Client: Which surface of the target does the binder cover?

Consultant: A helix and the neighboring strand edge of a histidine kinase/HSP90-like ATPase domain. Nothing here is measured in a lab: the structures and the effect of every mutation are computed.

Client: The target sequence is: MAETVLRLVQEALTNAARHGNAGTVWLTINEEDSRLRIDIHDDGQRAERIREGNGIAGMRERLDTGHGRLELARTAQGGLLLTAWVPA

The starting binder is: MTNLETILEVTRIFLGYVEKYGGKTKLQTTMKIILLKDPIIIVRTNNEDFLKEFAKEAHDFLKENNELKEEIYSYEDKGITLYVYVVIFKKKQ

How do they meet?

Consultant: The binder's first helix lies against target Val5, Leu6, Val9, Gln10 and Leu13. Its first strand and flanking loops form backbone hydrogen bonds along target Gly23 to Glu31. We compare each mutant with the template, the best design so far.

Client: Binder Glu19, in the first helix, has no steady target contact. Is my colleague right that glutamate 19 to glutamine weakens binding?

Consultant: No, predicted binding is comparable, so the template stays. Gln19 only grazes target Ala2, suggesting the charge matters little here.

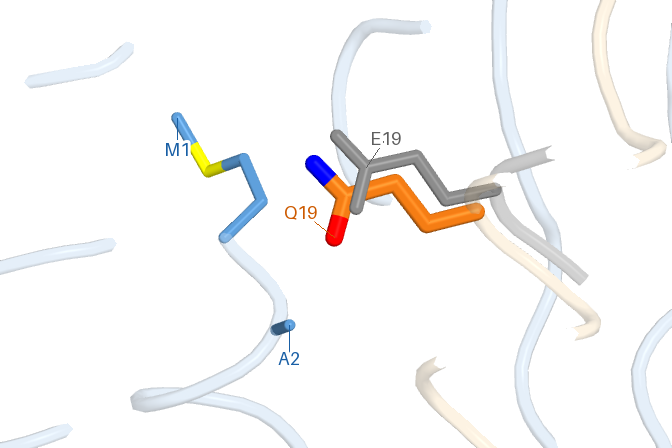
Glutamate 19 to glutamine near target Met1 and Ala2, with the old side chain gray, the new one orange and target residues blue. These views use one predicted model apiece and draw its polar contacts as dashes; the text counts only contacts that most of the models share.

Client: Are lysine 26 to proline and glutamine 28 to serine worth making together? Loop residue Lys26 brushes target Glu31, and strand residue Gln28 brushes target Ile29 and Asn30.

Consultant: Not for binding; no change is expected, and neither is kept. Pro26 remains marginal, while Ser28 hydrogen-bonds to target Asn30, perhaps gaining little because water offers similar bonds.

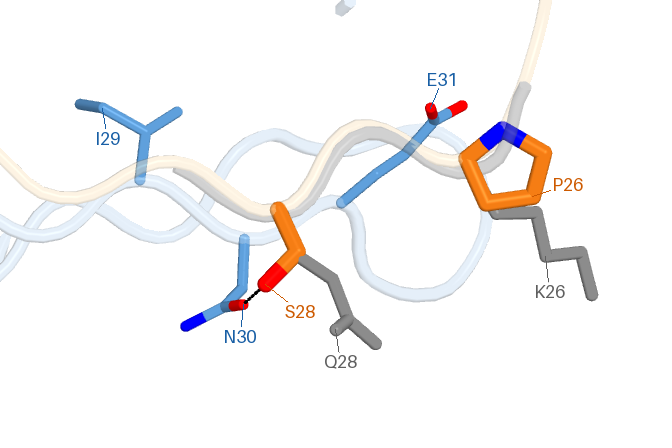
Lysine 26 to proline and glutamine 28 to serine, with target Ile29, Asn30 and Glu31.

Client: In that loop, Gly23 bonds through its backbone to target Glu31. True or false: glycine 23 to leucine changes binding very little.

Consultant: True, by prediction, so it is not kept. Leu23 rests against target Glu31, Ser34 and Ala88, but the glycine's bond goes, as does one from binder Leu27 to Glu31. Gains and losses may cancel.

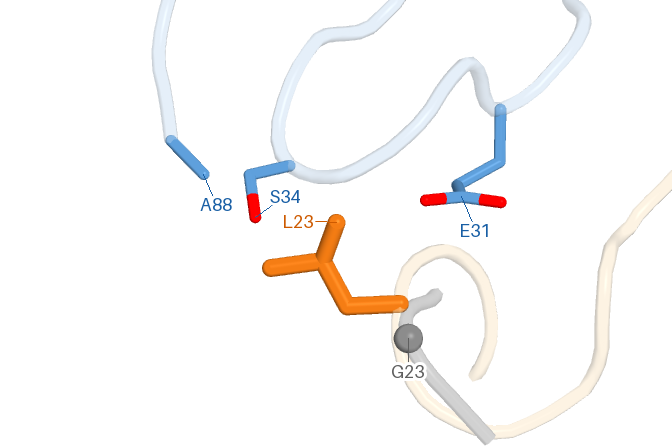
Glycine 23 to leucine, with target Glu31, Ser34 and Ala88.

Client: Describe how lysine 26 to glutamate binds, given the lysine's faint contact with target Glu31.

Consultant: In the model, just as the template does, so we leave it out. Glu26 also skims Glu31, and binder Gln28 settles against target Asn30. Tolerance of either charge argues against an important salt bridge.

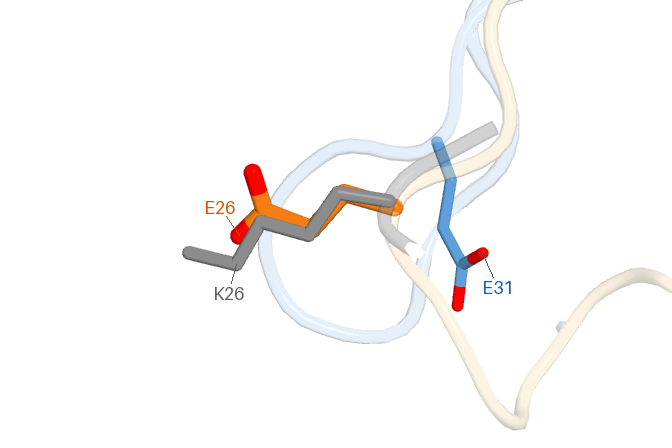
Lysine 26 to glutamate beside target Glu31.

Client: Strand residue Ile33 contacts target Leu13 and pairs backbones with target Val25. True or false: isoleucine 33 to valine would outperform the template.

Consultant: False; a tie is predicted, and the template stands. The pose shifts, with Val33 now pairing with target Leu27 and binder Thr29 with target Glu31, while binder Thr11, Phe14 and Val18 lose contacts. The strand edge apparently accepts another alignment.

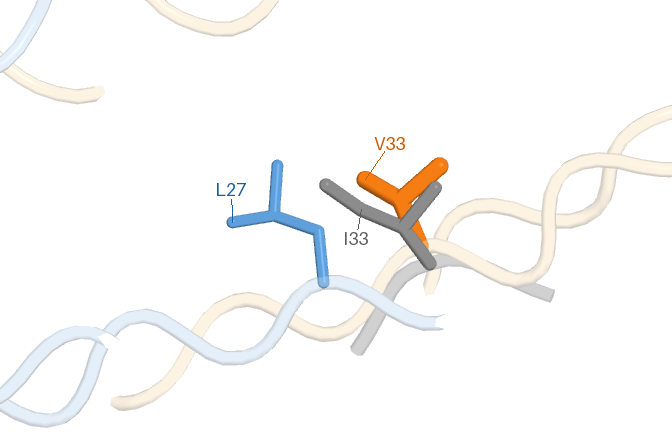
Isoleucine 33 to valine by target Leu27, with the old binder laid onto the new pose.

Client: Helix residue Arg12 lies against target Leu6, and loop residue Leu35 touches and pairs backbones with target Gly23. Which binds more tightly, the template or a mutant with arginine 12 to alanine and leucine 35 to lysine?

Consultant: The template, by prediction, so both are dropped. Ala12 still reaches Leu6, but Lys35 loses the backbone bond. Binder Phe14 and Val18 lose contacts, and binder Leu27 loses its pairing with target Glu31. The strand pairing may be fraying, though neither mutation can be blamed alone.

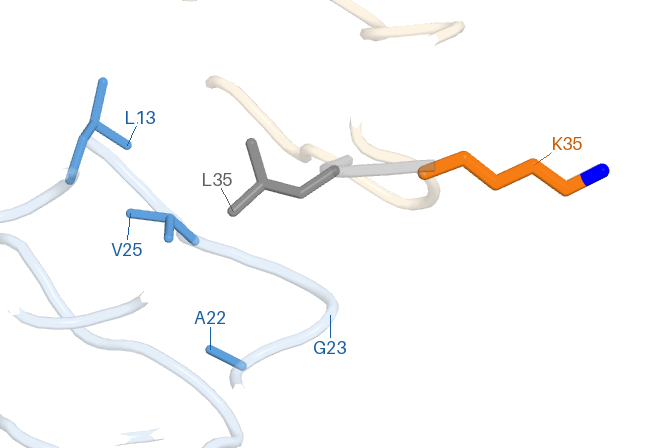
Leucine 35 to lysine, with target Leu13, Ala22, Gly23 and Val25.

Client: In the first helix, Leu4 and Leu8 both contact target Leu13, and Leu8 also meets target Gln10. Does leucine 4 to valine with leucine 8 to alanine bind more poorly, as my colleague thinks?

Consultant: Yes, the prediction agrees, and neither is kept. Val4 still meets Leu13, but Ala8 merely grazes target Leu6. Binder Ile33 loses Leu13, and binder Leu27 loses its bonds to target Glu31. Together, the smaller side chains probably leave the helices poorly packed.

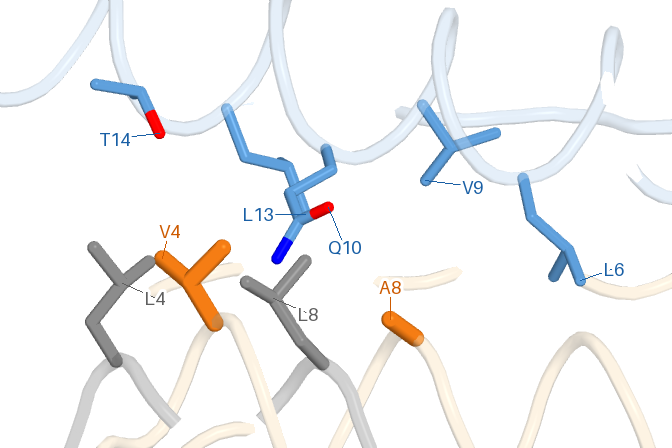
Leucine 4 to valine and leucine 8 to alanine, with target Leu6, Val9, Gln10, Leu13 and Thr14.

Client: I'm thinking about leucine 15 to glutamine, where the binder helix covers target Val5 and Leu6. Worth it?

Consultant: Probably not; binding is predicted to fall, so the leucine stays. Gln15 keeps those neighbors and adds target Val9, and new contacts appear elsewhere. But burying a polar amide among hydrocarbon side chains likely costs more than they return.

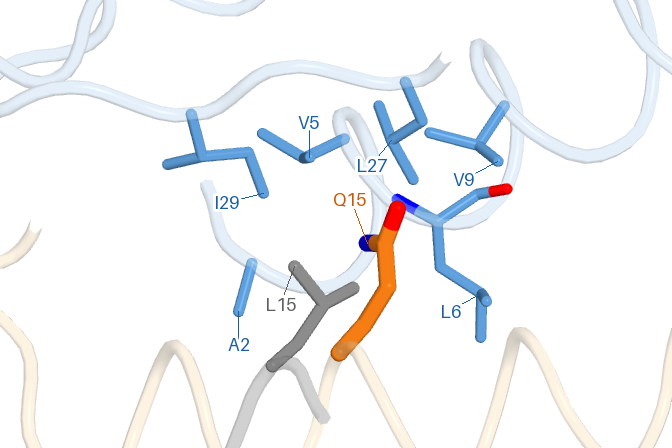
Leucine 15 to glutamine, with target Val5, Leu6 and Val9 among its neighbors.

Client: One helical turn earlier, Thr11 sits against target Leu6 and Val9. True or false: threonine 11 to valine changes binding very little.

Consultant: False; predicted binding improves, and this mutant becomes the template. Val11 has the same partners, and binder Glu19 gains a hydrogen bond to the backbone of target Ala2. Valine keeps threonine's shape but swaps its hydroxyl for a methyl, which probably suits this hydrophobic patch.

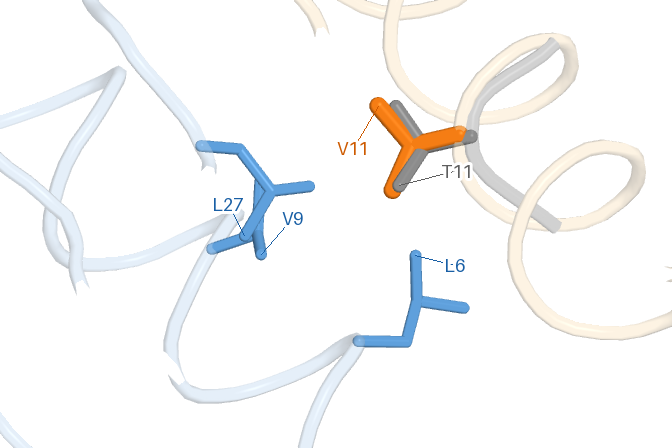
Threonine 11 to valine, with target Leu6, Val9 and Leu27.

Client: Describe the mutant combining glycine 22 to lysine and threonine 45 to valine. Loop residue Gly22 skims target Glu31, while Thr45, in the second strand, has no steady target contact.

Consultant: It is predicted to bind more tightly, so both join Val11 in the template. Lys22 reaches target Ala88, and binder Thr29 gains a backbone bond to target Asn30, although Glu19's bond and Phe14's contact with target Ile29 go. Val45 stays off the interface. Lysine may extend the covered surface and valine may steady the sheet, but their contributions cannot be separated.

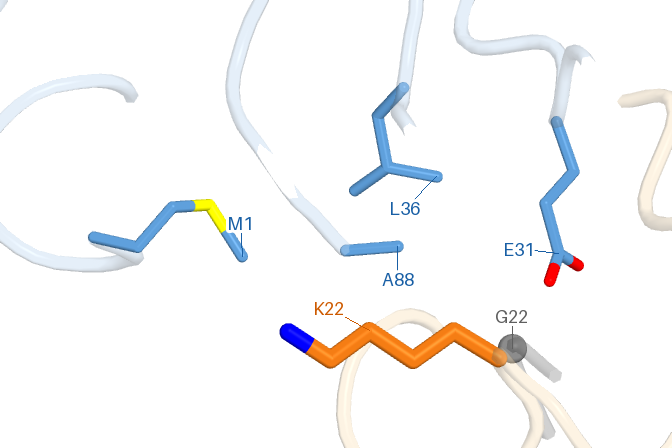
Glycine 22 to lysine, with target Met1, Glu31, Leu36 and Ala88.

Client: True or false: leucine 4 to glutamine, at the helix position touching target Leu13, would outperform this template.

Consultant: False; they are expected to tie, and Leu4 stays. Gln4 keeps the Leu13 contact and hydrogen-bonds to target Thr14. This position seems peripheral enough to accommodate an amide.

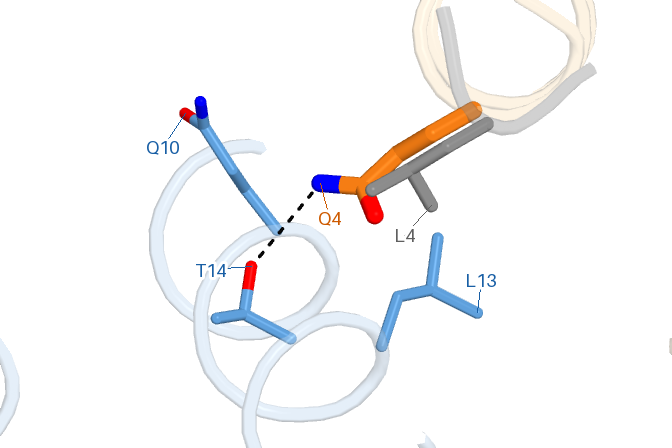
Leucine 4 to glutamine, with target Gln10, Leu13 and Thr14.

Client: Now combine leucine 4 to glutamine with isoleucine 34 to leucine, where the strand brushes target Gly23 and Thr24. Which binds more tightly, mutant or template?

Consultant: Neither; they look equivalent in the model, so nothing carries forward. Gln4 again bonds to target Thr14, and binder Ile33 loses target Leu13. Leu34 remains marginal, so its branching probably matters little.

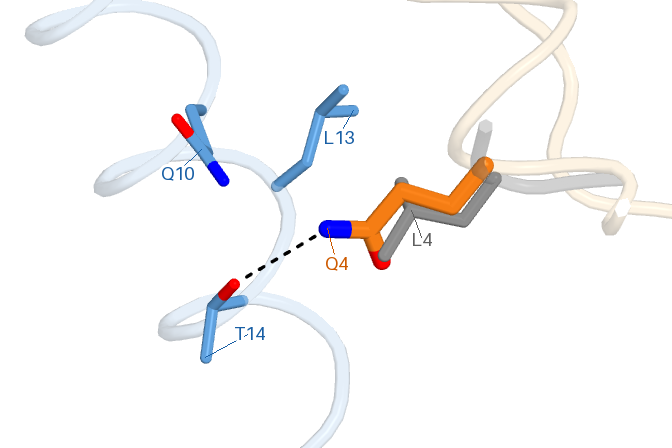
Leucine 4 to glutamine in the double mutant, with target Gln10, Leu13 and Thr14.

Client: Ile72, in the third strand, has no steady target contact. Is my colleague right that isoleucine 72 to leucine binds more poorly?

Consultant: No, predicted binding is comparable, and the template holds. Binder Lys26 moves against target Glu31, but Leu72 stays clear of the target, which likely explains the tie.

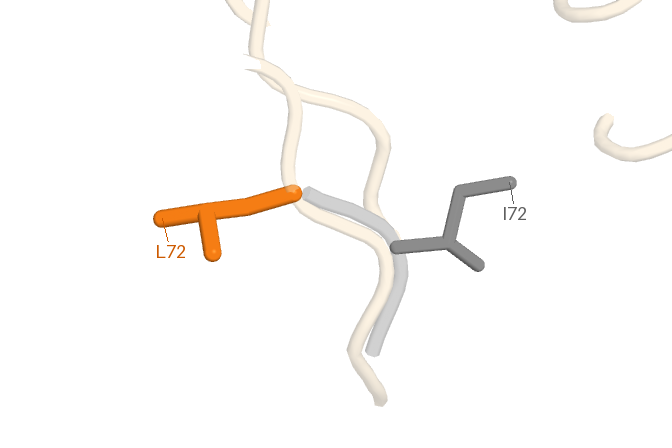
Isoleucine 72 to leucine, with no target residue close enough to draw.

Client: Is lysine 32 to glutamate with glutamate 67 to aspartate worthwhile? Lys32 lies against target Thr24 and Trp26; Glu67, in the third strand, makes no steady contact.

Consultant: No change in binding is expected, so neither is adopted. Glu32 keeps both partners, and Asp67 gains none. The side chain's hydrocarbon stem may count more against Trp26 than its charge.

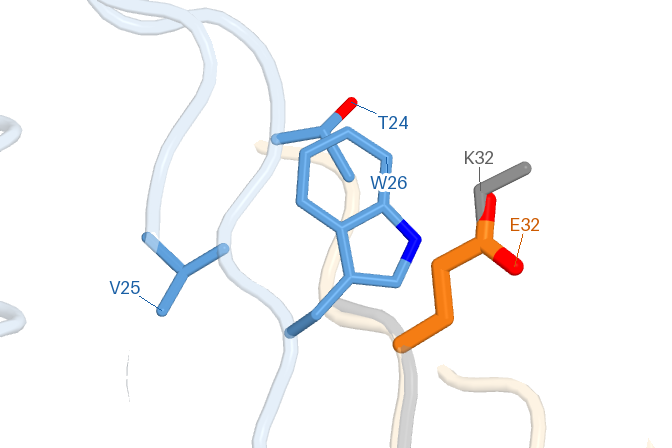
Lysine 32 to glutamate, with target Thr24, Val25 and Trp26.

Client: True or false: leucine 4 to glutamine, beside target Leu13, plus lysine 56 to glutamate changes binding very little. Lys56 sits in the second helix, off the interface.

Consultant: True, as modelled, so the template is unchanged. Gln4 repeats its bond to target Thr14, while Glu56 is presumably too remote to matter.

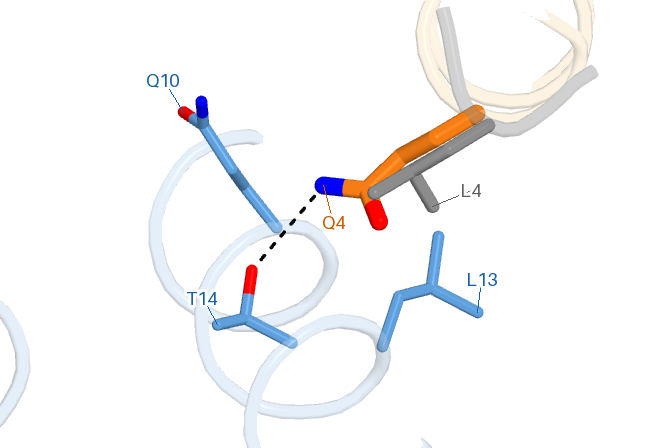
Leucine 4 to glutamine in this combination, with target Gln10, Leu13 and Thr14.

Client: Describe glutamate 19 to threonine with leucine 27 to tyrosine. Glu19 now touches target Met1, and binder Leu27 bonds through its backbone to target Glu31.

Consultant: Predicted binding matches the template's, and neither is kept. Thr19 only brushes Met1, Tyr27 has no steady contact, and binder Thr29 loses hydrogen bonds. New contacts may compensate: binder Phe14 with target Ile29, and binder Gln28 and Thr30 with target Thr28.

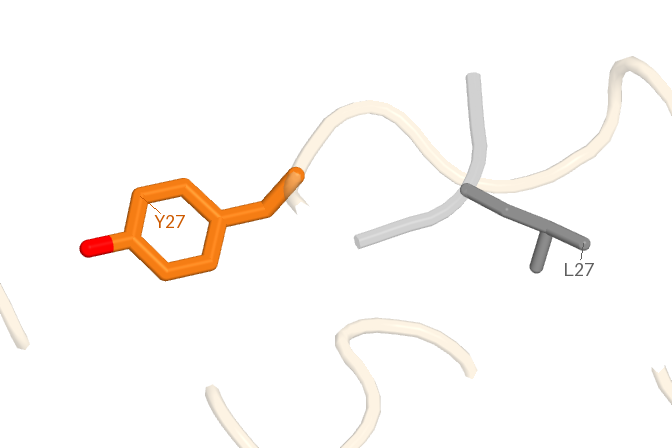
Leucine 27 to tyrosine, with the old binder laid onto the new pose and no target residue close enough to draw.

Client: Which design is best overall?

Consultant: The one with threonine 11 to valine, glycine 22 to lysine and threonine 45 to valine. It is predicted to bind far better than the start, with a confidently modelled interface.

Its sequence is: MTNLETILEVVRIFLGYVEKYKGKTKLQTTMKIILLKDPIIIVRVNNEDFLKEFAKEAHDFLKENNELKEEIYSYEDKGITLYVYVVIFKKKQ

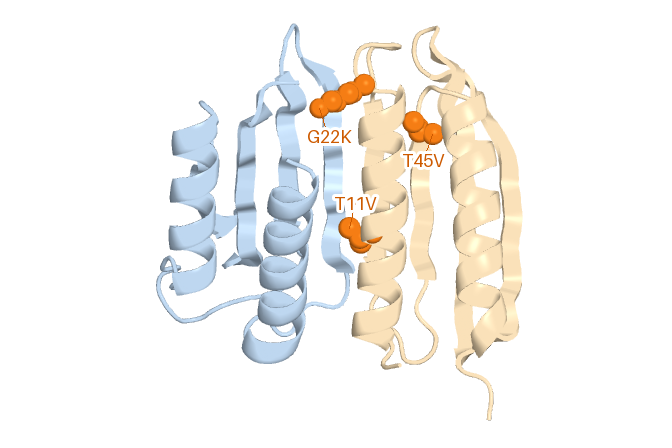
The final complex, with the target pale blue, the binder pale orange and side chains differing from the start as orange spheres.

Client: What does this target want from a binder?

Consultant: The predictions favor a hydrophobic helix face over target Val5, Leu6, Val9 and Leu13: valine at binder position 11, leucine at 15 and probably a bulky side chain at 8, with Phe14 and Val18 covering target Leu27 and Ile29. Beside it, they favor backbone pairing through binder positions 27, 29, 31, 33 and 35. Lys22 and Val45 are favored as a pair, while positions 4, 19, 26 and 32 tolerate polar side chains or changes of charge.

They argue against polar groups at 11 and 15, shrinking 4 and 8 together, and combining Ala12 with Lys35. Extra hydrogen bonds at the rim bring no predicted gain by themselves; matching the hydrophobic center appears to matter more.